An arginine on a helix, flanked by hydrophobic residues, gives a patch of this bacterial MoaD/ThiS family protein its character. Beside the helix lie a strand bearing acidic side chains and a short loop of alanine, glycine and methionine.

The target sequence is: MQIVLRSNFDIAGMQGGDTVELREGASVRSLLDLVAQRCQLTLIDSKSGQIKGSDFTIILNGKEYPFWPQGLATPLQDADVVQILVMPLAGG

The binder is a 126-residue nanobody, which starts as: EVQLLESGGGLVQAGDSLRLSCAASGRTSDNVLTGWFRQAPGKEREFVAAISSSGGSTYYADSVKGRFTISRDNAKNTVYLQMNSLKPEDTAIYYCAAADILISKRVRRPGLYDYWGQGTQVTVSS

Co-folded model of the target and the binder:
């Protein structure tokens, strides 16, 4: 199953996005876990506060996360477009 | 919880052929990429070849293109590396690796791979 992955932060030196392959039946959560293992983005330290759901936005085929009936458990399908956007916390 | 077992290594002469096998067991249903890496004494581990589980995407290092062929047998859950026209420079420990995500720009990076075998020695004498 192939997914178009886009982001506003570095995943393996990319900015325009990439095509990634996952097992059939993988969820959005599964994708996010696999990406997080390979990103240079680390947890925000205690000085800058906690990561909240408002600190990043996930868009599936043009629809933002809060509007998915199944949430992060939503099954991905071939050719889905997933955007992962990290919102700036301190510098706006 | 994926175990990878390489086999088929040995001592051969330059110009010979050899086929390596990588048998996967355990929770392999999530694996989408299997690759081969090699490490010669005193060198860093380098990419050799990789194959997707789903679609026949294959990847090769420039140094092995035209000589090595990666293939898979889904019924046996096994990936093969056919090595033809072997050279002394191919001498190394060959490692099988598997990943649960395929990112085409990162398939040559060891850091993409989640599971690793113990390695099989290939020695090519002149």
């Amino acid at each position: 199953m192939q997914i178009v992955l886009r982001s506003n932060f570095d995943i393996a030196g990319m900015q325009g996005g990439d095509t990634v392959e996952l097992r059939e039946g993988a969820s959005v959560r599964s994708l996010l876990d696999l990406v997080a293992q390979r990103c240079q983005l680390t947890l925000i330290d205690s000085k800058s506060g906690q990561i909240k759901g408002s600190d990043f936005t996930i868009i599936l085929n043009g629809k933002e996360y809060p509007f998915w009936p199944q949430g992060l458990a939503t099954p991905l399908q071939d050719a889905d477009v997933v955007q992962i956007l990290v919102m700036p916390l301190a510098g706006g | 919880e994926v175990q990878l077992l390489e086999s088929g290594g040995g001592l051969v002469q330059a110009g010979d052929s050899l086929r390596l096998s990588c048998a996967a067991s355990g929770r392999t249903s999530d694996n989408v990429l299997t690759g081969w890496f090699r490490q010669a004494p005193g060198k860093e581990r380098e990419f050799v070849a990789a194959i997707s589980s789903s679609g026949g995407s294959t990847y090769y290092a420039d140094s092995v293109k035209g000589r090595f062929t990666i293939s898979r047998d889904n019924a046996k859950n096994t990936v093969y590396l056919q090595m033809n026209s072997l050279k002394p420079e191919d001498t190394a420990i060959y490692y099988c690796a598997a990943a649960d995500i395929l990112i085409s720009k990162r398939v040559r990076r060891p850091g993409l791979y989640d599971y690793w075998g113990q390695g099989t020695q290939v020695t090519v004498s002149s």

All structures here are models, and every gain or loss in binding comes from computation, not experiment. Residues are numbered sequentially along each chain, without an antibody numbering scheme.

At the start, the binder's CDR3 lies against the target's strand at V20 and E21, reaching A12 in the loop and L34 and the arginine, R38, on the helix. CDR1 meets the target from E21 to R23. Each trial is compared with the incumbent, the best design so far.

## Trial 1: R106K

The binder's R106, in CDR3, rests against A12 in the target's loop. With lysine in its place, predicted binding is unchanged and the starting design stays. K106 touches the target's A12 and G13 and hydrogen-bonds to the backbone of A12. One long, positive side chain apparently serves about as well as another.

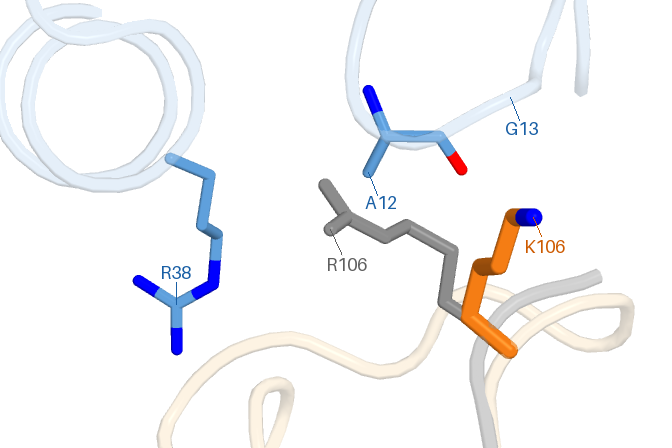
R106K is shown with the target's A12, G13 and R38, with the old side chain in gray, the new one in orange and target residues in blue. Here and below, any dashes link polar atoms that lie close in one sampled model; the description keeps to bonds found in a majority of the models.

## Trial 2: D30Y

In CDR1, D30 lies against the target's R23 and forms a salt bridge with it. The tyrosine variant ranks about the same and is not adopted. Y30 still touches R23, but the salt bridge is gone, as is the contact between the binder's V32 and R23. Either the ion pair contributes little or the ring makes up for it.

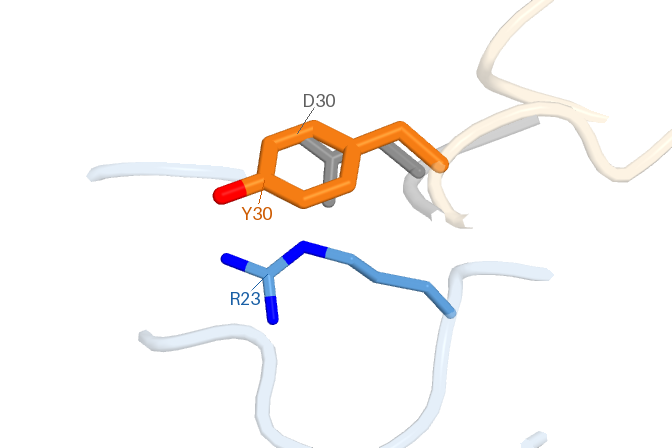
D30Y is shown beside the target's R23.

## Trial 3: R106L

This swap replaces the arginine against the target's A12 with a shorter, uncharged leucine. The design ranks better and becomes the incumbent. L106 packs against A12 and G13, and its neighbors engage too: the binder's I103 and S104 meet the target's D18, while K105 hydrogen-bonds to the backbone of G17. A hydrophobic side chain probably suits this largely nonpolar loop and helps CDR3 settle against the target.

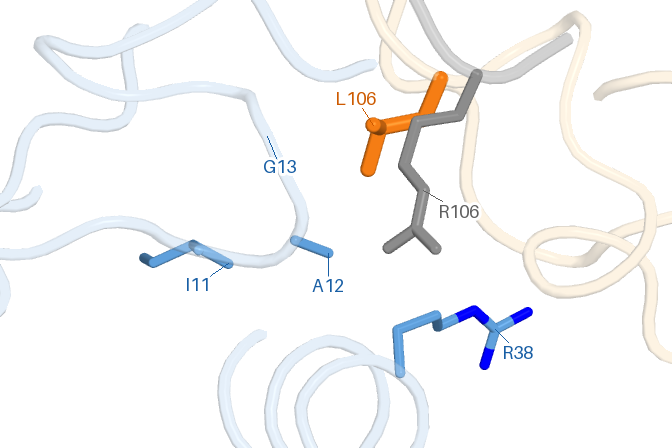
R106L is shown with the target's I11, A12, G13 and R38.

## Trial 4: L102H

The binder's L102 makes a backbone-to-backbone hydrogen bond with E21 of the target's strand and also packs against it. Histidine reduces predicted binding, so leucine stays. H102 preserves both contacts and adds another hydrogen bond to E21, while the binder's L106 gains the target's M14 and L112 packs on R38. These gains do not explain the result, though a rigid ring may fit awkwardly beside the strand.

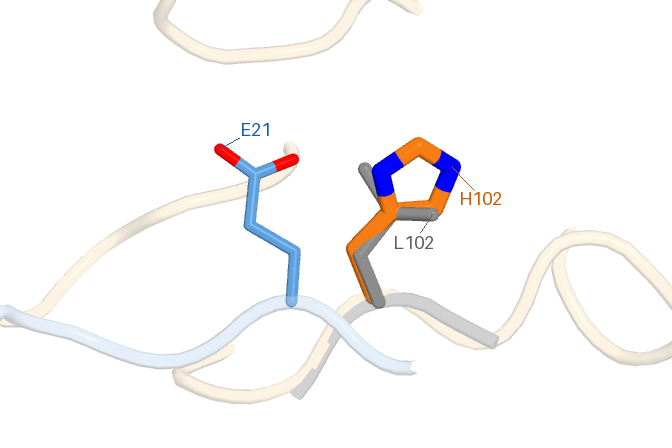
L102H is shown next to the target's E21.

## Trial 5: A99K

A99, near the start of CDR3, has no consistent contact with the target. The lysine variant ranks far worse and is dropped. It cannot be placed on the target with confidence, so there are no new contacts to interpret. A small residue may be needed here to leave room for CDR3 to fold.

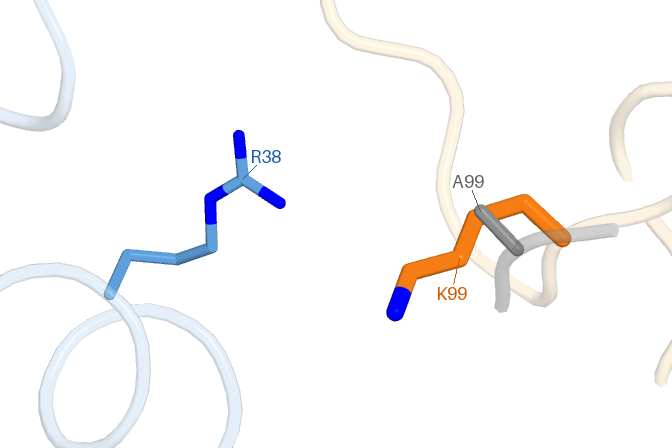
A99K is shown with the target's R38.

## Trial 6: D100R/S104P

Two CDR3 residues change together: D100, which touches L34 on the target's helix, and S104, which hydrogen-bonds to the target's D18 through both backbone and side chain. Predicted binding improves, and both swaps carry forward.

R100 keeps the L34 contact and hydrogen-bonds to the target's Q37, although it brings a positive charge close to R38. P104 gives up the hydrogen bonds and packs against D18. Proline may stiffen the loop, and arginine may benefit from its reach, but neither swap can be credited alone.

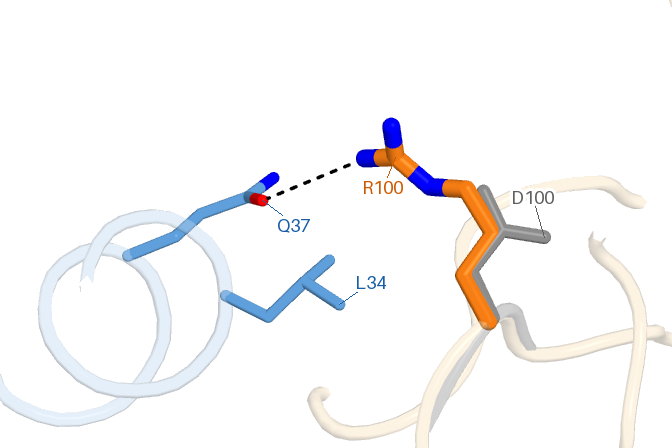
D100R is shown with the target's L34 and Q37.

## Trial 7: I103V

The binder's I103 sits against the target's hydrophobic M14 and V20. Trimmed to valine, the design ranks worse, and isoleucine is retained. V103 still reaches both residues and also touches D18, so no lost partner accounts for the decline. The smaller side chain plausibly fills the space less completely.

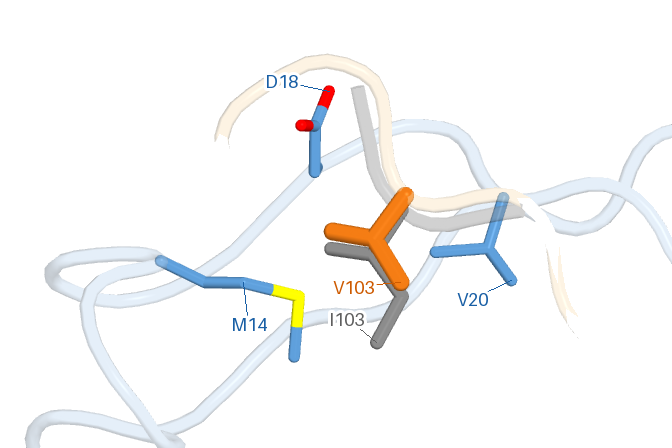
I103V is shown among the target's M14, D18 and V20.

## Trial 8: D114E

Near the end of CDR3, D114 forms a salt bridge with the target's R38. Lengthening it to glutamate improves predicted binding, and this design becomes the incumbent.

E114 packs against R38 without a salt bridge in the model. The binder's R100 no longer crowds R38 or bonds to Q37, I101 loses its R38 contact, and L106 gains the target's M14. The longer acid may let the helix and CDR3 sit together more comfortably, easing charge repulsion while keeping a negative group nearby.

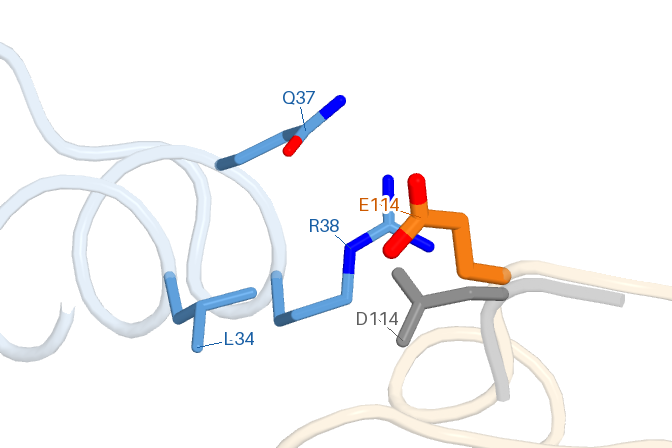
D114E is shown with the target's L34, Q37 and R38.

## Trial 9: I103R

In the incumbent, I103 contacts the target's M14, D18 and V20. Arginine here sharply reduces predicted binding and is rejected. No reliable binding arrangement emerges. Although the acidic D18 is close, a long, charged side chain probably cannot be accommodated against methionine and valine.

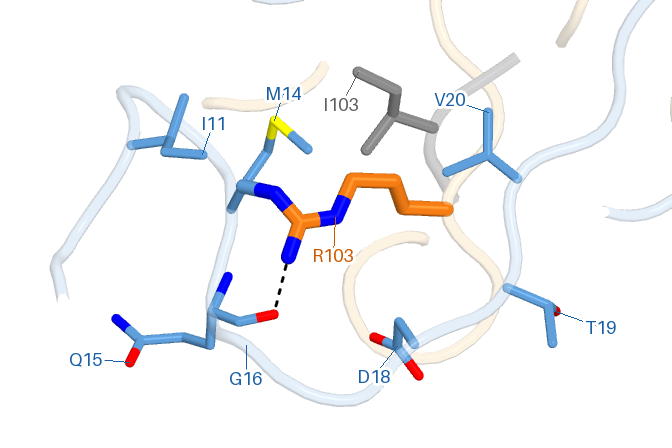
I103R is shown with the target's I11, M14, Q15, G16, D18, T19 and V20.

## Trial 10: Y113L

Y113, in CDR3, meets the target through a hydrogen bond from its backbone to R38. With leucine the design ranks far worse, so tyrosine stays. The model no longer settles on a trustworthy complex. Since leucine offers the same backbone atoms, the tyrosine side chain may matter indirectly, by supporting the shape of CDR3.

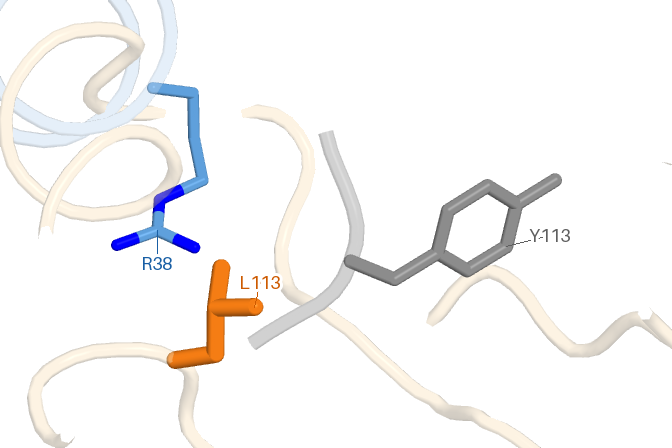
The Y113L variant is laid onto the earlier design's pose, with the target's R38 drawn.

## Trial 11: L106K

The binder's L106 now packs against the target's A12 and M14. Predicted binding falls steeply with lysine, and the incumbent stands.

K106 touches G13 and hydrogen-bonds to its backbone, but leaves A12 and M14. The binder's P104 loses D18 and K105 loses M14, while V32, R100 and L112 gain contacts elsewhere. Lysine's earlier tie was with arginine, another charged residue. Against leucine, it seems to forfeit useful hydrophobic packing.

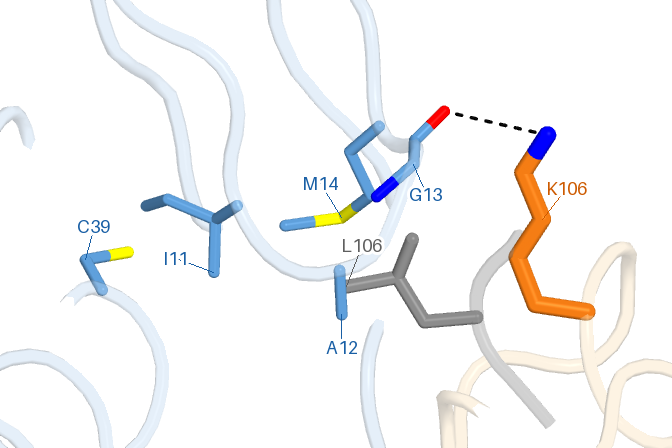
L106K is shown with the target's I11, A12, G13, M14 and C39.

## Trial 12: Y113F

This swap removes only the hydroxyl from Y113, whose backbone bonds to the target's R38. Predicted binding is essentially unchanged, and the incumbent keeps its tyrosine. F113 makes the same backbone bond. Set beside the leucine result, this suggests that the aromatic ring matters and the hydroxyl is dispensable.

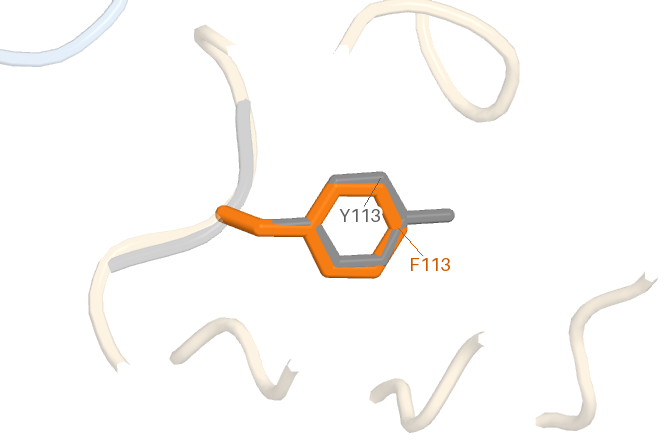
Y113F is shown with no target residue close enough to be drawn.

## Trial 13: D30M/L102I

The binder's D30 forms a salt bridge with the target's R23, and L102 pairs with E21 through the backbone and packs against it. The double swap ranks worse, and neither change is kept.

M30 touches R23 without the salt bridge, while I102 retains leucine's contacts. The binder's V32 trades E21 for R23, I103 loses D18, and L106 loses M14. The blame cannot be apportioned, though the earlier tie with D30Y cautions against faulting the lost salt bridge alone.

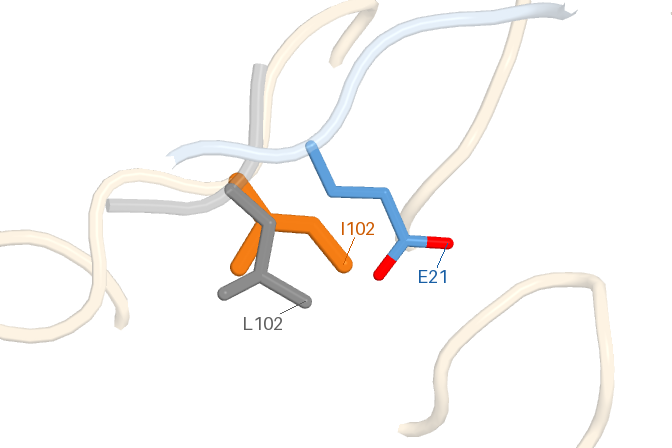
L102I is shown beside the target's E21.

## Trial 14: Y113R

Arginine now replaces Y113, the binder residue with a backbone bond to the target's R38. The variant ranks far worse and is set aside. As with leucine, its placement on the target is uncertain. A flexible, charged chain presumably cannot give the support that an aromatic ring provides.

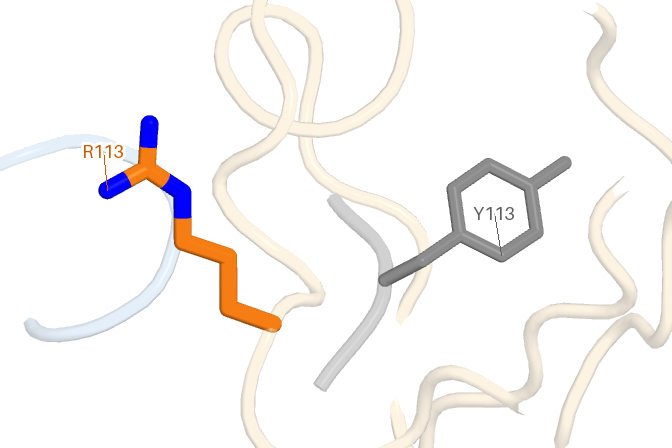
The Y113R variant is laid onto the earlier design's pose, with no target residue near enough to be drawn.

## Trial 15: E114N

The binder's E114 lies against the target's R38. Asparagine, shorter and neutral, greatly reduces predicted binding, so glutamate remains. N114 hydrogen-bonds to R38, as does the backbone of the binder's L112. Farther off, I103 loses the target's D18, and K105 loses its bonds to the backbone of M14 and G17. With aspartate also ranking below glutamate, reach appears to count, and negative charge may as well.

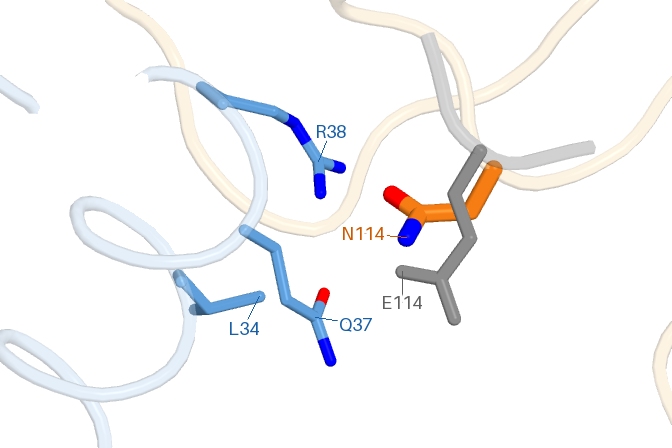
E114N is shown with the target's L34, Q37 and R38.

## Trial 16: L102S

Here a small serine replaces L102, which both packs against the target's E21 and bonds to its backbone. The two designs rank about equally, and leucine stays. S102 loses the packing but keeps the backbone hydrogen bond, suggesting that the main chain does most of the work at this position.

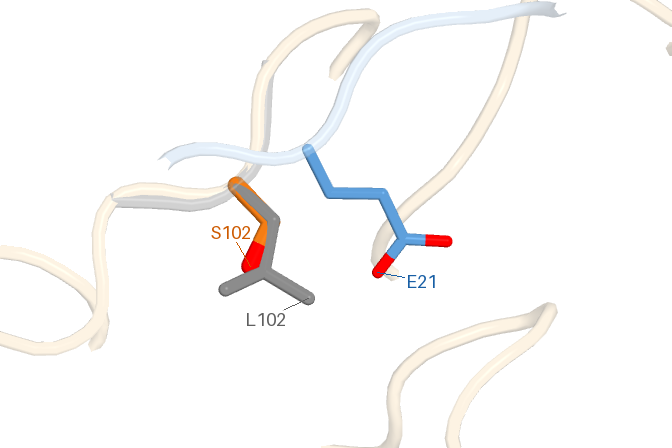
L102S is shown next to the target's E21.

## Trial 17: L102W

The same leucine, paired with the target's E21, gives way to tryptophan. Predicted binding is much reduced, and the swap is discarded. W102 keeps the backbone bond and the packing, and the binder's S54 gains a hydrogen bond to E21, so the contacts offer no explanation. The series suggests a limit on bulk: serine is tolerated, histidine costs something and tryptophan costs far more.

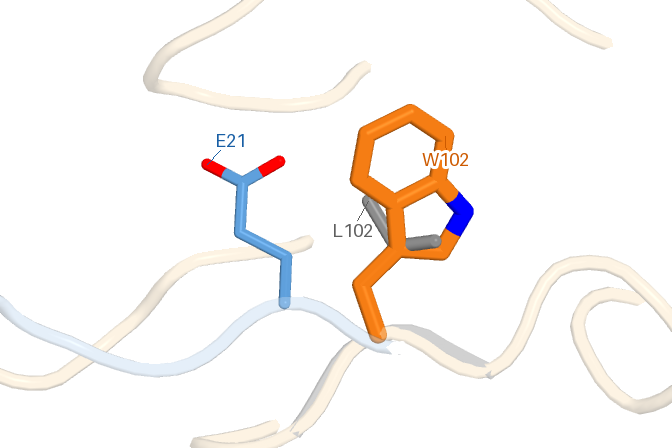
L102W is shown beside the target's E21.

## Trial 18: L106Q

Glutamine, polar but uncharged, replaces the leucine against the target's A12 and M14. The design ranks far worse, leaving the incumbent in place.

Q106 touches A12 and hydrogen-bonds to its backbone, but loses M14. The binder's I103 lets go of D18, and K105 and R109 lose their bonds to the backbone of G17 and A12, respectively, although L112 gains one to R38. Avoiding charge is evidently not enough: this position seems to need a hydrophobic side chain.

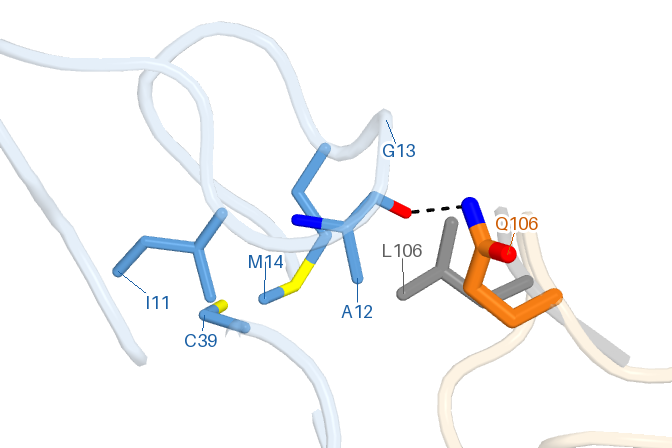
L106Q is shown with the target's I11, A12, G13, M14 and C39.

## What the target wants

The best design overall comes from trial 8 and carries D100R/S104P/R106L/D114E. It ranks far better than the start, and its interface is modelled with confidence.

Its sequence is: EVQLLESGGGLVQAGDSLRLSCAASGRTSDNVLTGWFRQAPGKEREFVAAISSSGGSTYYADSVKGRFTISRDNAKNTVYLQMNSLKPEDTAIYYCAAARILIPKLVRRPGLYEYWGQGTQVTVSS

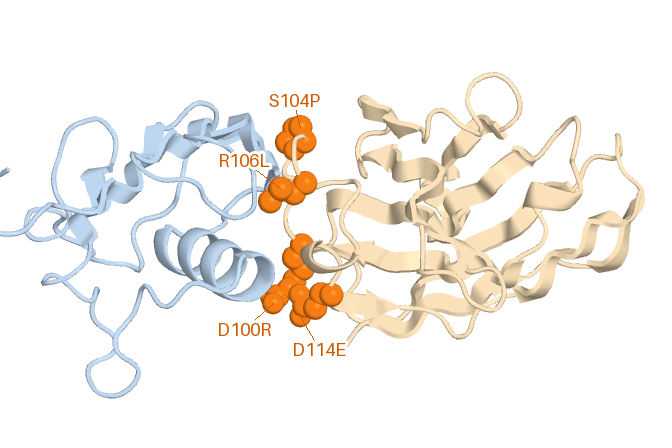
The whole final complex is shown with the target in pale blue, the binder in pale orange and the side chains that differ from the start as orange spheres.

The predictions favor a CDR3 that spans the target's loop, strand and helix with a hydrophobic center. The binder's I101, never varied, lies on the target's V20, L22 and L34. Position 103 prefers isoleucine against M14 and V20, over both the smaller valine and the charged arginine. At 106, against A12 and M14, leucine outranks every polar or charged residue tried.

Backbone hydrogen bonds surround this center. The binder's residue 102 pairs with the target's E21 and accepts leucine or serine. K105 and R109 bond to the target's main chain, while the backbones of G111 and Y113 bond to R38. Beside R38, the predictions favor glutamate at 114 and an aromatic ring at 113. R100 and P104 are supported only as a pair, and the salt bridge from CDR1 to R23 appears replaceable, at least by tyrosine at 30.

The computed results argue against lysine at 99, bulky rings at 102, charge at 103, polarity at 106 and loss of the ring at 113. They also caution against judging a swap by an added hydrogen bond, since several variants gain one and still rank worse.